Biochemist: The target is a Holliday junction resolvase from Gammaproteobacteria, possibly just one domain of it. Where does our 76-residue minibinder sit?

Structural biologist: On a mostly helical surface, which it faces with helices 1 and 2. The structures are all predictions, and computation, not measurement, decides whether an edit strengthens, weakens or maintains binding.

Biochemist: The target sequence is MGAKSRRKGAGAEREFAAVLFDWLGVRLTRNLAQSRAGGHDLVVDDEGPAAEALGRFAIEVKRHARVTHANLKDWWRQAGEQARRCGKVPALAYRADRQPWQVLIPLAEIHSHLPAGDSLDYCAVLSVEGFAAVIREIHIN

The starting binder is MKREPFVARSEEELLRAVDRFLSEHAKAMEPKDRRKVVQAYNKIAEASRRGGLPEPVVVKIRVGGEEQVLRFEVRR

Predicted structure:
């Protein structure tokens, strides 16, 4: 992983964190220790109910010129593995050039009786606005 | 312009009203005004954890180019 690749990844994480802050009001910062291990964990750097709810998620961030179905399958598997190591719920934030950010989370986060399977078939795809709304709903309940 | 106050019987009900307002008007607000509404939401949520909202939350924002004063209040 070259310096140019790491710099693009760091920029993507900061960009996503800024967009999420706009809709949720919770700050995220990069976890440098996880970055060295090949992880892309953003860490909640804030307090309060929304911060606690967001902290349940391990967020993987990917920004590429194009995003294919094969990319999403691989990244989702990666996000799931990372989340399991941390004891957290996976979230995959991704963006193609000139497209908005989207966030994948397990379908079970929408309703707890829904399956949380490993495949994309059991994911919800959300805008950042929609993801923020889910986070807000979690801490009310 | 002053809207009618958002009055709820509980912090949970008030939070859902703020969420509904945000979803209905988000595209008519600039990011800075959306952030004020989000901050009001977070303030109410924090207050709920601390025994309830002691006083109304008031925010001044622009929606669709028109300045509005929003008031969020719990009346049991």
């Amino acid at each position: 992983m070259g310096a140019k690749s790491r710099r693009k990844g760091a920029g993507a994480e900061r960009e996503f964190a800024a967009v999420l802050f706009d809709w949720l009001g919770v700050r995220l910062t990069r976890n440098l220790a996880q970055s060295r291990a090949g992880g892309h964990d953003l860490v909640v750097d804030d307090e309060g109910p929304a911060a606690e709810a967001l902290g349940r998620f391990a967020i993987e961030v990917k920004r590429h010129a194009r995003v294919t179905h094969a990319n999403l399958k691989d990244w989702w598997r990666q996000a799931g593995e990372q989340a399991r190591r941390c004891g957290k719920v996976p979230a995959l934030a991704y963006r193609a050039d000139r497209q908005p950010w989207q966030v994948l989370i397990p379908l079970a986060e929408i309703h707890s009786h829904l399956p949380a399977g490993d495949s994309l078939d059991y994911c919800a795809v959300l805008s950042v606005e929609g993801f923020a709304a889910v986070i807000r709903e979690i801490h009310i309940n | 312009m002053k809207r009618e106050p958002f009055v709820a019987r509980s912090e949970e009900e008030l939070l859902r009203a703020v969420d509904r307002f945000l979803s209905e008007h988000a595209k008519a607000m600039e990011p800075k005004d959306r952030r004020k509404v989000v901050q009001a939401y977070n303030k109410i949520a924090e207050a709920s954890r601390r025994g309830g909202l002691p006083e109304p939350v008031v925010v001044k924002i622009r929606v669709g180019g028109e300045e509005q004063v929003l008031r969020f209040e719990v009346r049991r």

Round 1 makes L22M in helix 1 and R34Y in helix 2. How does it fare?

Structural biologist: The calculation strongly disfavors it. L22 only grazes the target, while R34 forms a salt bridge with target D22 and lies against target W23. Tyrosine cannot supply that charge, which may matter, but the variant has no reliable pose to inspect.

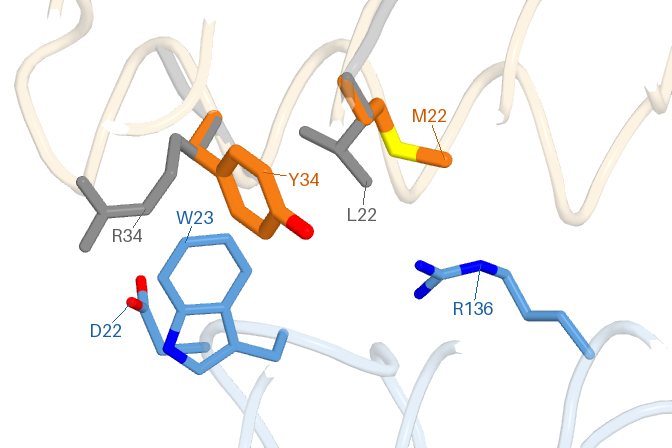
R34Y and L22M overlaid on the earlier pose near target D22, W23 and R136, with old side chains gray, new ones orange and target residues blue. Throughout, dashed lines are the polar contacts of just the one model drawn; the text goes by what most predictions agree on, which may be fewer bonds.

Biochemist: Round 2 tries E12R and D19T, both in helix 1.

Structural biologist: The pair is favored and becomes the best design so far. R12 keeps the packing on target I140 and adds a hydrogen bond to target N141. T19 trades a salt bridge with target R136 for a hydrogen bond, and binder Y41 gains one to target H139. Removing two negative charges may suit this acidic neighborhood, though neither edit is isolated.

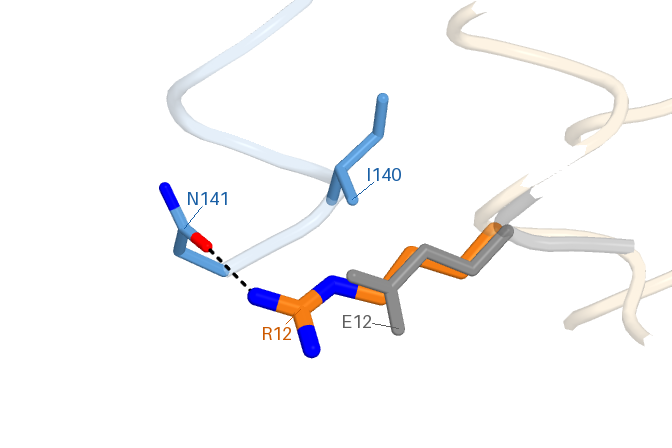
E12R beside target I140 and N141.

Biochemist: With those carried forward, what about R34E, N42S and A45S along helix 2?

Structural biologist: They are heavily disfavored, and the pose becomes uncertain. R34 had rested on target W23, N42 had hydrogen-bonded to target L24's backbone, and A45 had packed on target P49. Glutamate might repel target D22, and serine may be too short to replace asparagine.

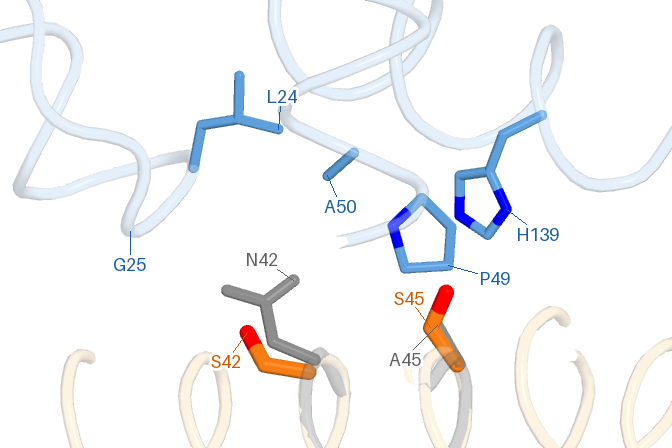
N42S and A45S overlaid on the earlier pose near target L24, P49 and A50.

Biochemist: Round 4 combines L15Q and A26E in helix 1 with R34Y.

Structural biologist: Again strongly disfavored, with no dependable placement. L15 normally packs on target I140, and A26 and R34 on target W23. Glutamine and glutamate would put polar groups against those hydrophobic side chains, a plausible cost.

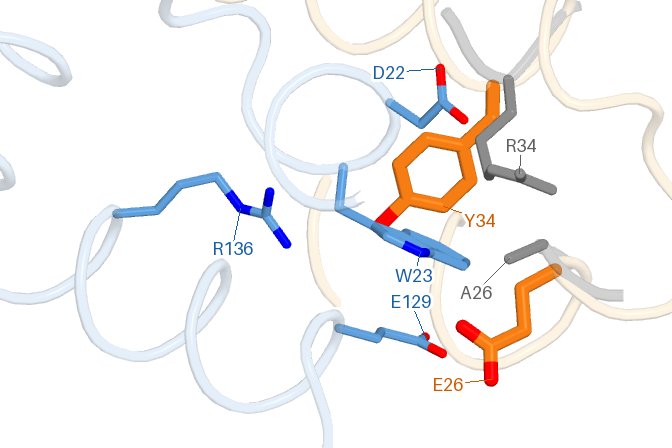
R34Y and A26E overlaid on the earlier pose near target D22, W23 and E129.

Biochemist: And R12K, L15M and R34V?

Structural biologist: The calculation goes firmly against them and cannot settle on a pose. The first two are conservative edits at positions touching target I140. Valine is the bigger departure, perhaps too short to cover target W23 as R34 does.

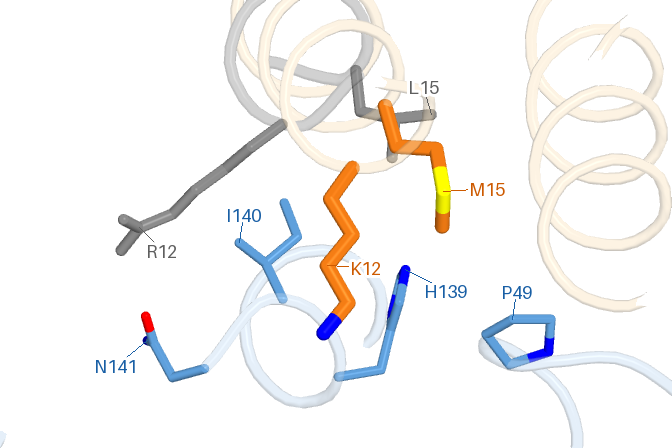
R12K and L15M near target H139, I140 and N141.

Biochemist: Round 6 spans both helices with R16N, R34W and R49V.

Structural biologist: It is disfavored by a wide margin, and no trustworthy complex emerges. Binder R16 had paired with target E137 and touched I140 and N141; binder R49 had paired with target E52 and packed on P49. Neutral replacements cannot make those salt bridges, and R34's contact with target W23 is disturbed too.

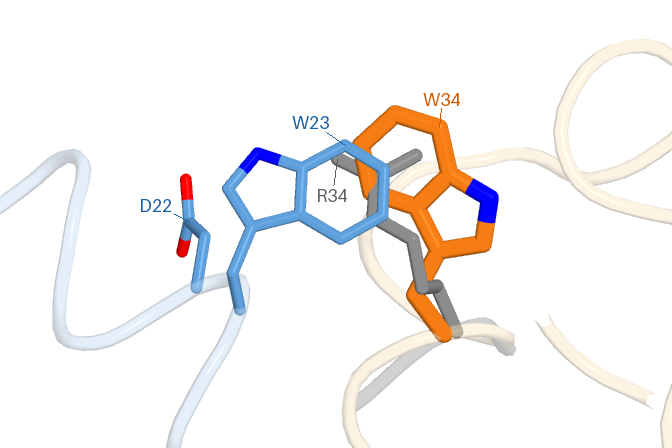
R34W overlaid on the earlier pose beside target D22 and W23.

Biochemist: What happens with L15E, R16E and N42D?

Structural biologist: They are sharply disfavored. Without a credible pose I can only infer why. E15 brings charge to target I140, E16 would face its former partner, target E137, with like charge, and D42 lacks the amide that probably donates to target L24's backbone.

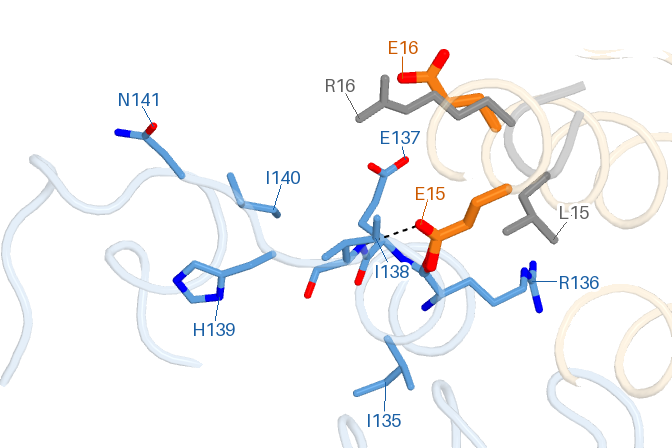
L15E and R16E near target R136, E137 and I140.

Biochemist: Round 8 makes Y41R and R49Q in helix 2.

Structural biologist: This too is strongly disfavored, with the binder's placement unresolved. Y41 packs on target R136 and H139, and hydrogen-bonds to the former's backbone and to H139. Arginine would set a positive charge beside R136, while Q49 forfeits the salt bridge to target E52.

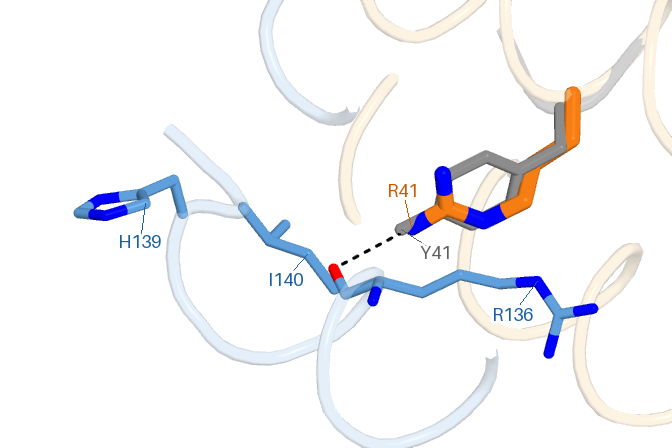
Y41R among target R136, H139 and I140.

Biochemist: How about T19E with Y41L?

Structural biologist: The calculation disfavors them heavily. E19 gains a salt bridge to target R136, and L41 still packs there, but tyrosine's hydrogen bonds and its contact with target H139 vanish. Binder R12 switches from target N141 to E137, L22 picks up target W23, and R16 and A45 lose packing. The new charge pairs apparently cannot make up for the losses.

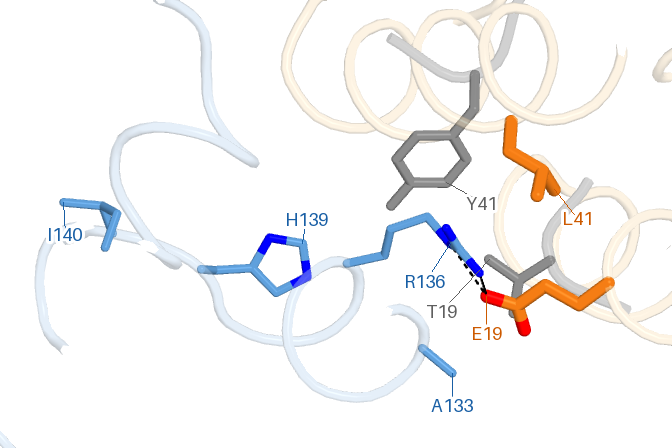
Y41L and T19E near target A133, R136 and H139.

Biochemist: Round 10 puts R35Y, V38P and N42G into helix 2.

Structural biologist: It comes out strongly disfavored, without a convincing pose. The original residues supply a salt bridge to target D22, packing on target W23 and L24, and the hydrogen bond to L24's backbone. Proline and glycine also tend to destabilize a helix, so the fold itself may suffer.

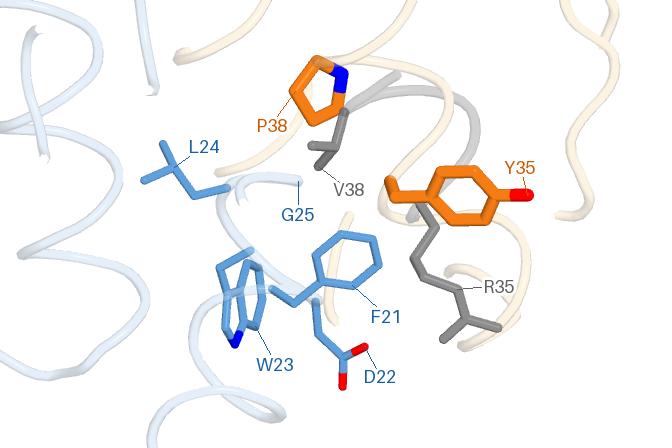
V38P and R35Y overlaid on the earlier pose near target D22, W23 and L24.

Biochemist: And R34M, V38M and E46V, on that same helix?

Structural biologist: Markedly disfavored, and the pose is again in doubt. E46 only skims the target around E47 to P49, whereas R34 and V38 both press on target W23. Methionine is hydrophobic enough, so shape or the lost charge may be the problem.

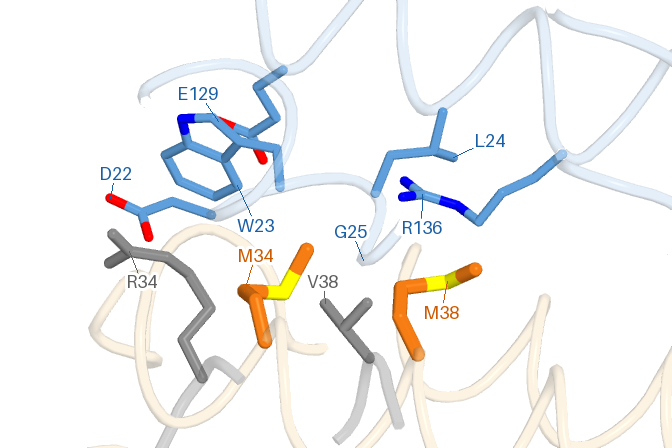
V38M and R34M near target D22, W23 and L24.

Biochemist: Round 12 tries K27R in helix 1 and P31V in helix 2.

Structural biologist: The calculation favors it, giving a new best design so far. Neither original residue holds a steady target contact, nor does R27, and V31 just brushes target D22. The contacts hardly explain the gain, though replacing proline could alter how helix 2 begins.

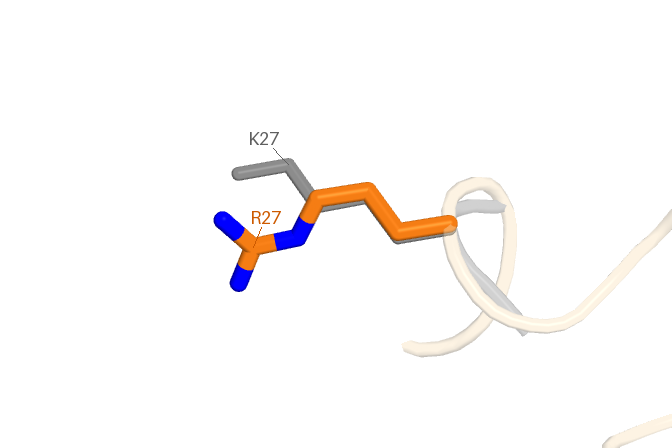
K27R, with no target residue close enough to draw.

Biochemist: Building on that, what do R12K and I61L, in strand 2, do?

Structural biologist: The calculation is about neutral, so neither is kept. Here R12 just packs on target I140, as does lysine, and position 61 has no lasting target contact either way. That suggests R12K was not the main trouble in round 5.

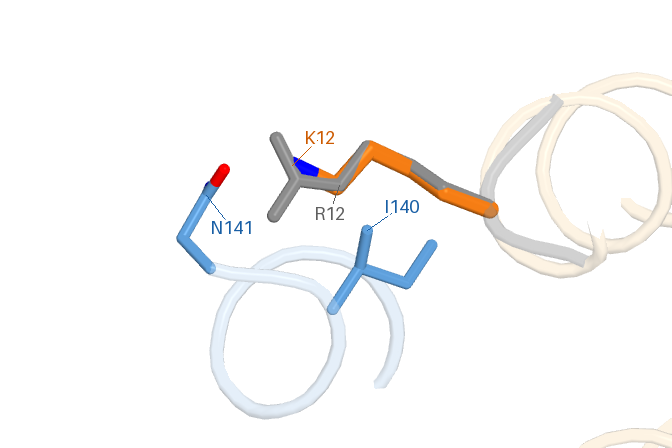
R12K beside target I140 and N141.

Biochemist: Round 14 combines R12M, Y41D and R49D.

Structural biologist: They are strongly disfavored. M12 still packs on target I140. D41 forms a salt bridge with target R136 but gives up the ring's packing and hydrogen bonds. D49 scarcely reaches target P49 and loses the pairing with target E52, which it may now repel.

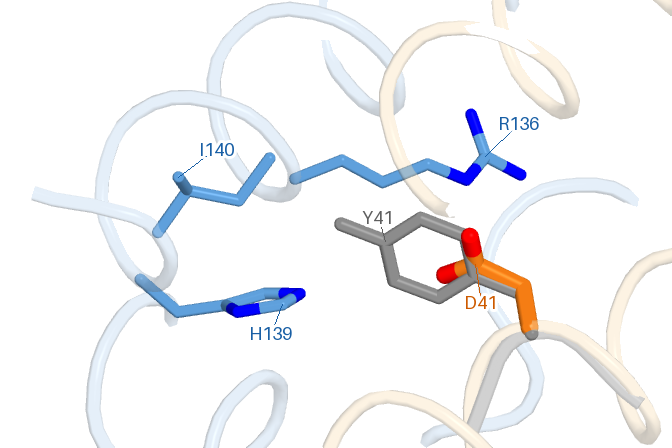
Y41D near target R136, H139 and I140.

Biochemist: What about N42M and R49Y?

Structural biologist: The pair is disfavored, and by a lot. M42 packs on target A50 instead of hydrogen-bonding to L24's backbone. Y49 stays on target P49 but has no salt bridge to E52. Binder V31 settles onto target D22 while A45 leaves P49. Nonpolar contact seems a poor substitute for those polar links.

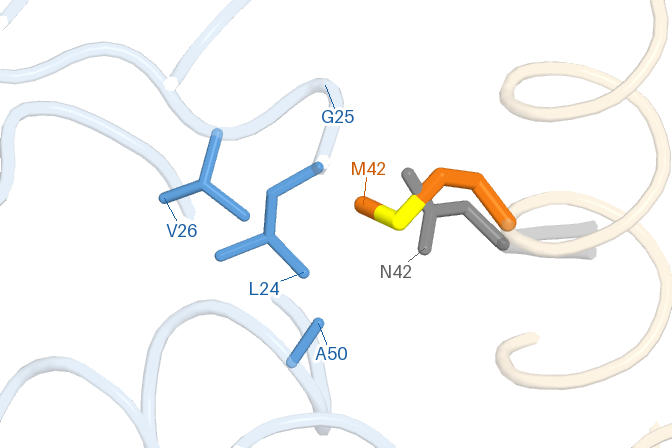
N42M near target L24, G25 and A50.

Biochemist: Round 16 has P5L in strand 1, plus Y41L and A45Y.

Structural biologist: The calculation weighs heavily against it. Position 5 makes no steady target contact. Y45 reaches target P49, A50, R136 and the backbone of I138, but L41 retains only its packing on R136. Binder R12, L15 and R16 all come off target I140, despite new contacts elsewhere, so the bulky ring may be displacing helix 1.

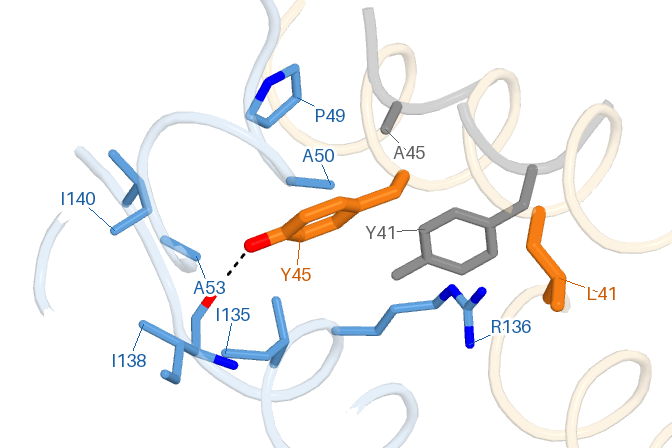
A45Y and Y41L near target P49, A50, R136 and I138.

Biochemist: And V38Y with R49F?

Structural biologist: Strongly disfavored, with no reliable docking. Tyrosine may be too large for V38's place against target W23 and L24, and phenylalanine cannot reproduce R49's salt bridge with target E52.

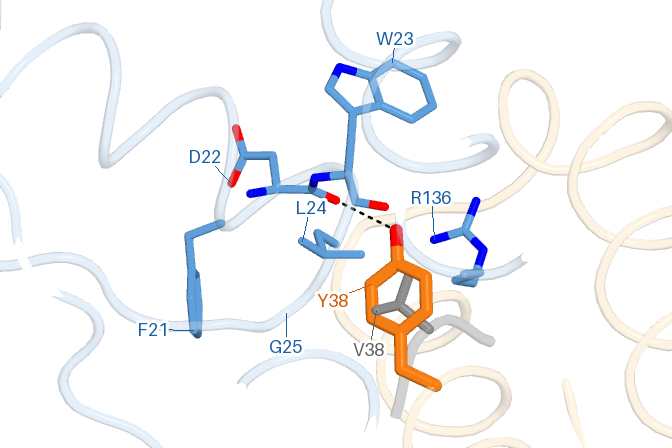
V38Y near target F21, W23 and L24.

Biochemist: Round 18 makes R12S, V18I and A26G in helix 1.

Structural biologist: These are favored and carried forward. S12 and G26 now only graze target I140 and W23, respectively, and position 18 still lacks a steady target contact. Meanwhile binder T19 gains packing on target A133, and R27 on target W23. Smaller side chains may let the helix settle differently, but no single edit can take the credit.

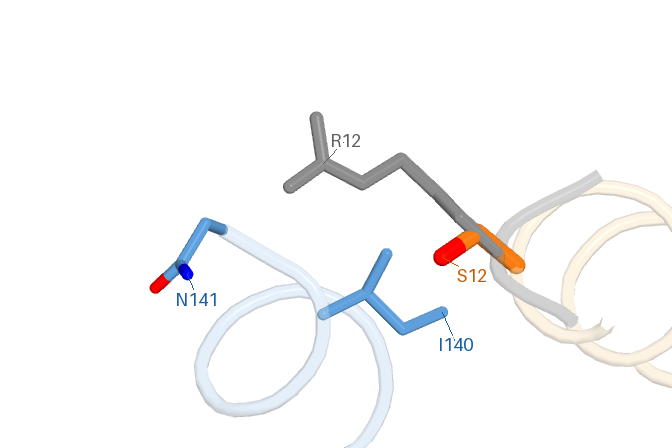
R12S beside target I140 and N141.

Biochemist: Which design is best overall?

Structural biologist: That one, with E12S, V18I, D19T, A26G, K27R and P31V relative to the start. The calculation favors it greatly over the starting design, and its predicted interface is confident.

Its sequence is MKREPFVARSESELLRAITRFLSEHGRAMEVKDRRKVVQAYNKIAEASRRGGLPEPVVVKIRVGGEEQVLRFEVRR

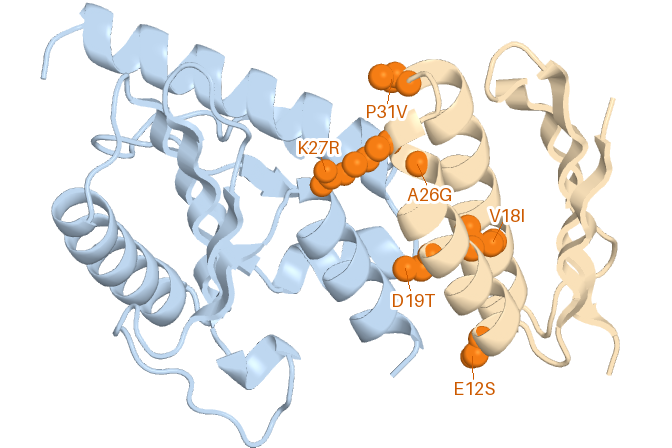
The final complex, with the target pale blue, the binder pale orange and side chains that differ from the start as orange spheres.

Biochemist: So what does this target want from a binder?

Structural biologist: The predictions favor hydrophobic packing bordered by positive charges. On helix 2, they favor compact V38 against target W23 and L24, Y41 with ring and hydroxyl at target R136 and H139, N42's amide at target L24's backbone, and small A45 on target P49. Arginines at 34, 35 and 49 combine reach with charge: R34 covers target W23, while R35 and R49 pair with target D22 and E52.

On helix 1, they favor L15 and R16 on target I140, with R16 also pairing with target E137. T19 packs on target A133, and R27 lies on target W23 and pairs with E129. Position 12 appears more forgiving, accepting arginine, lysine or serine.

They argue against acids facing the target's acids, bulk at 38 or 45, helix breakers in the middle of helix 2, and replacing R34, Y41, N42 or R49. Since every round combined edits, each of these preferences remains an inference.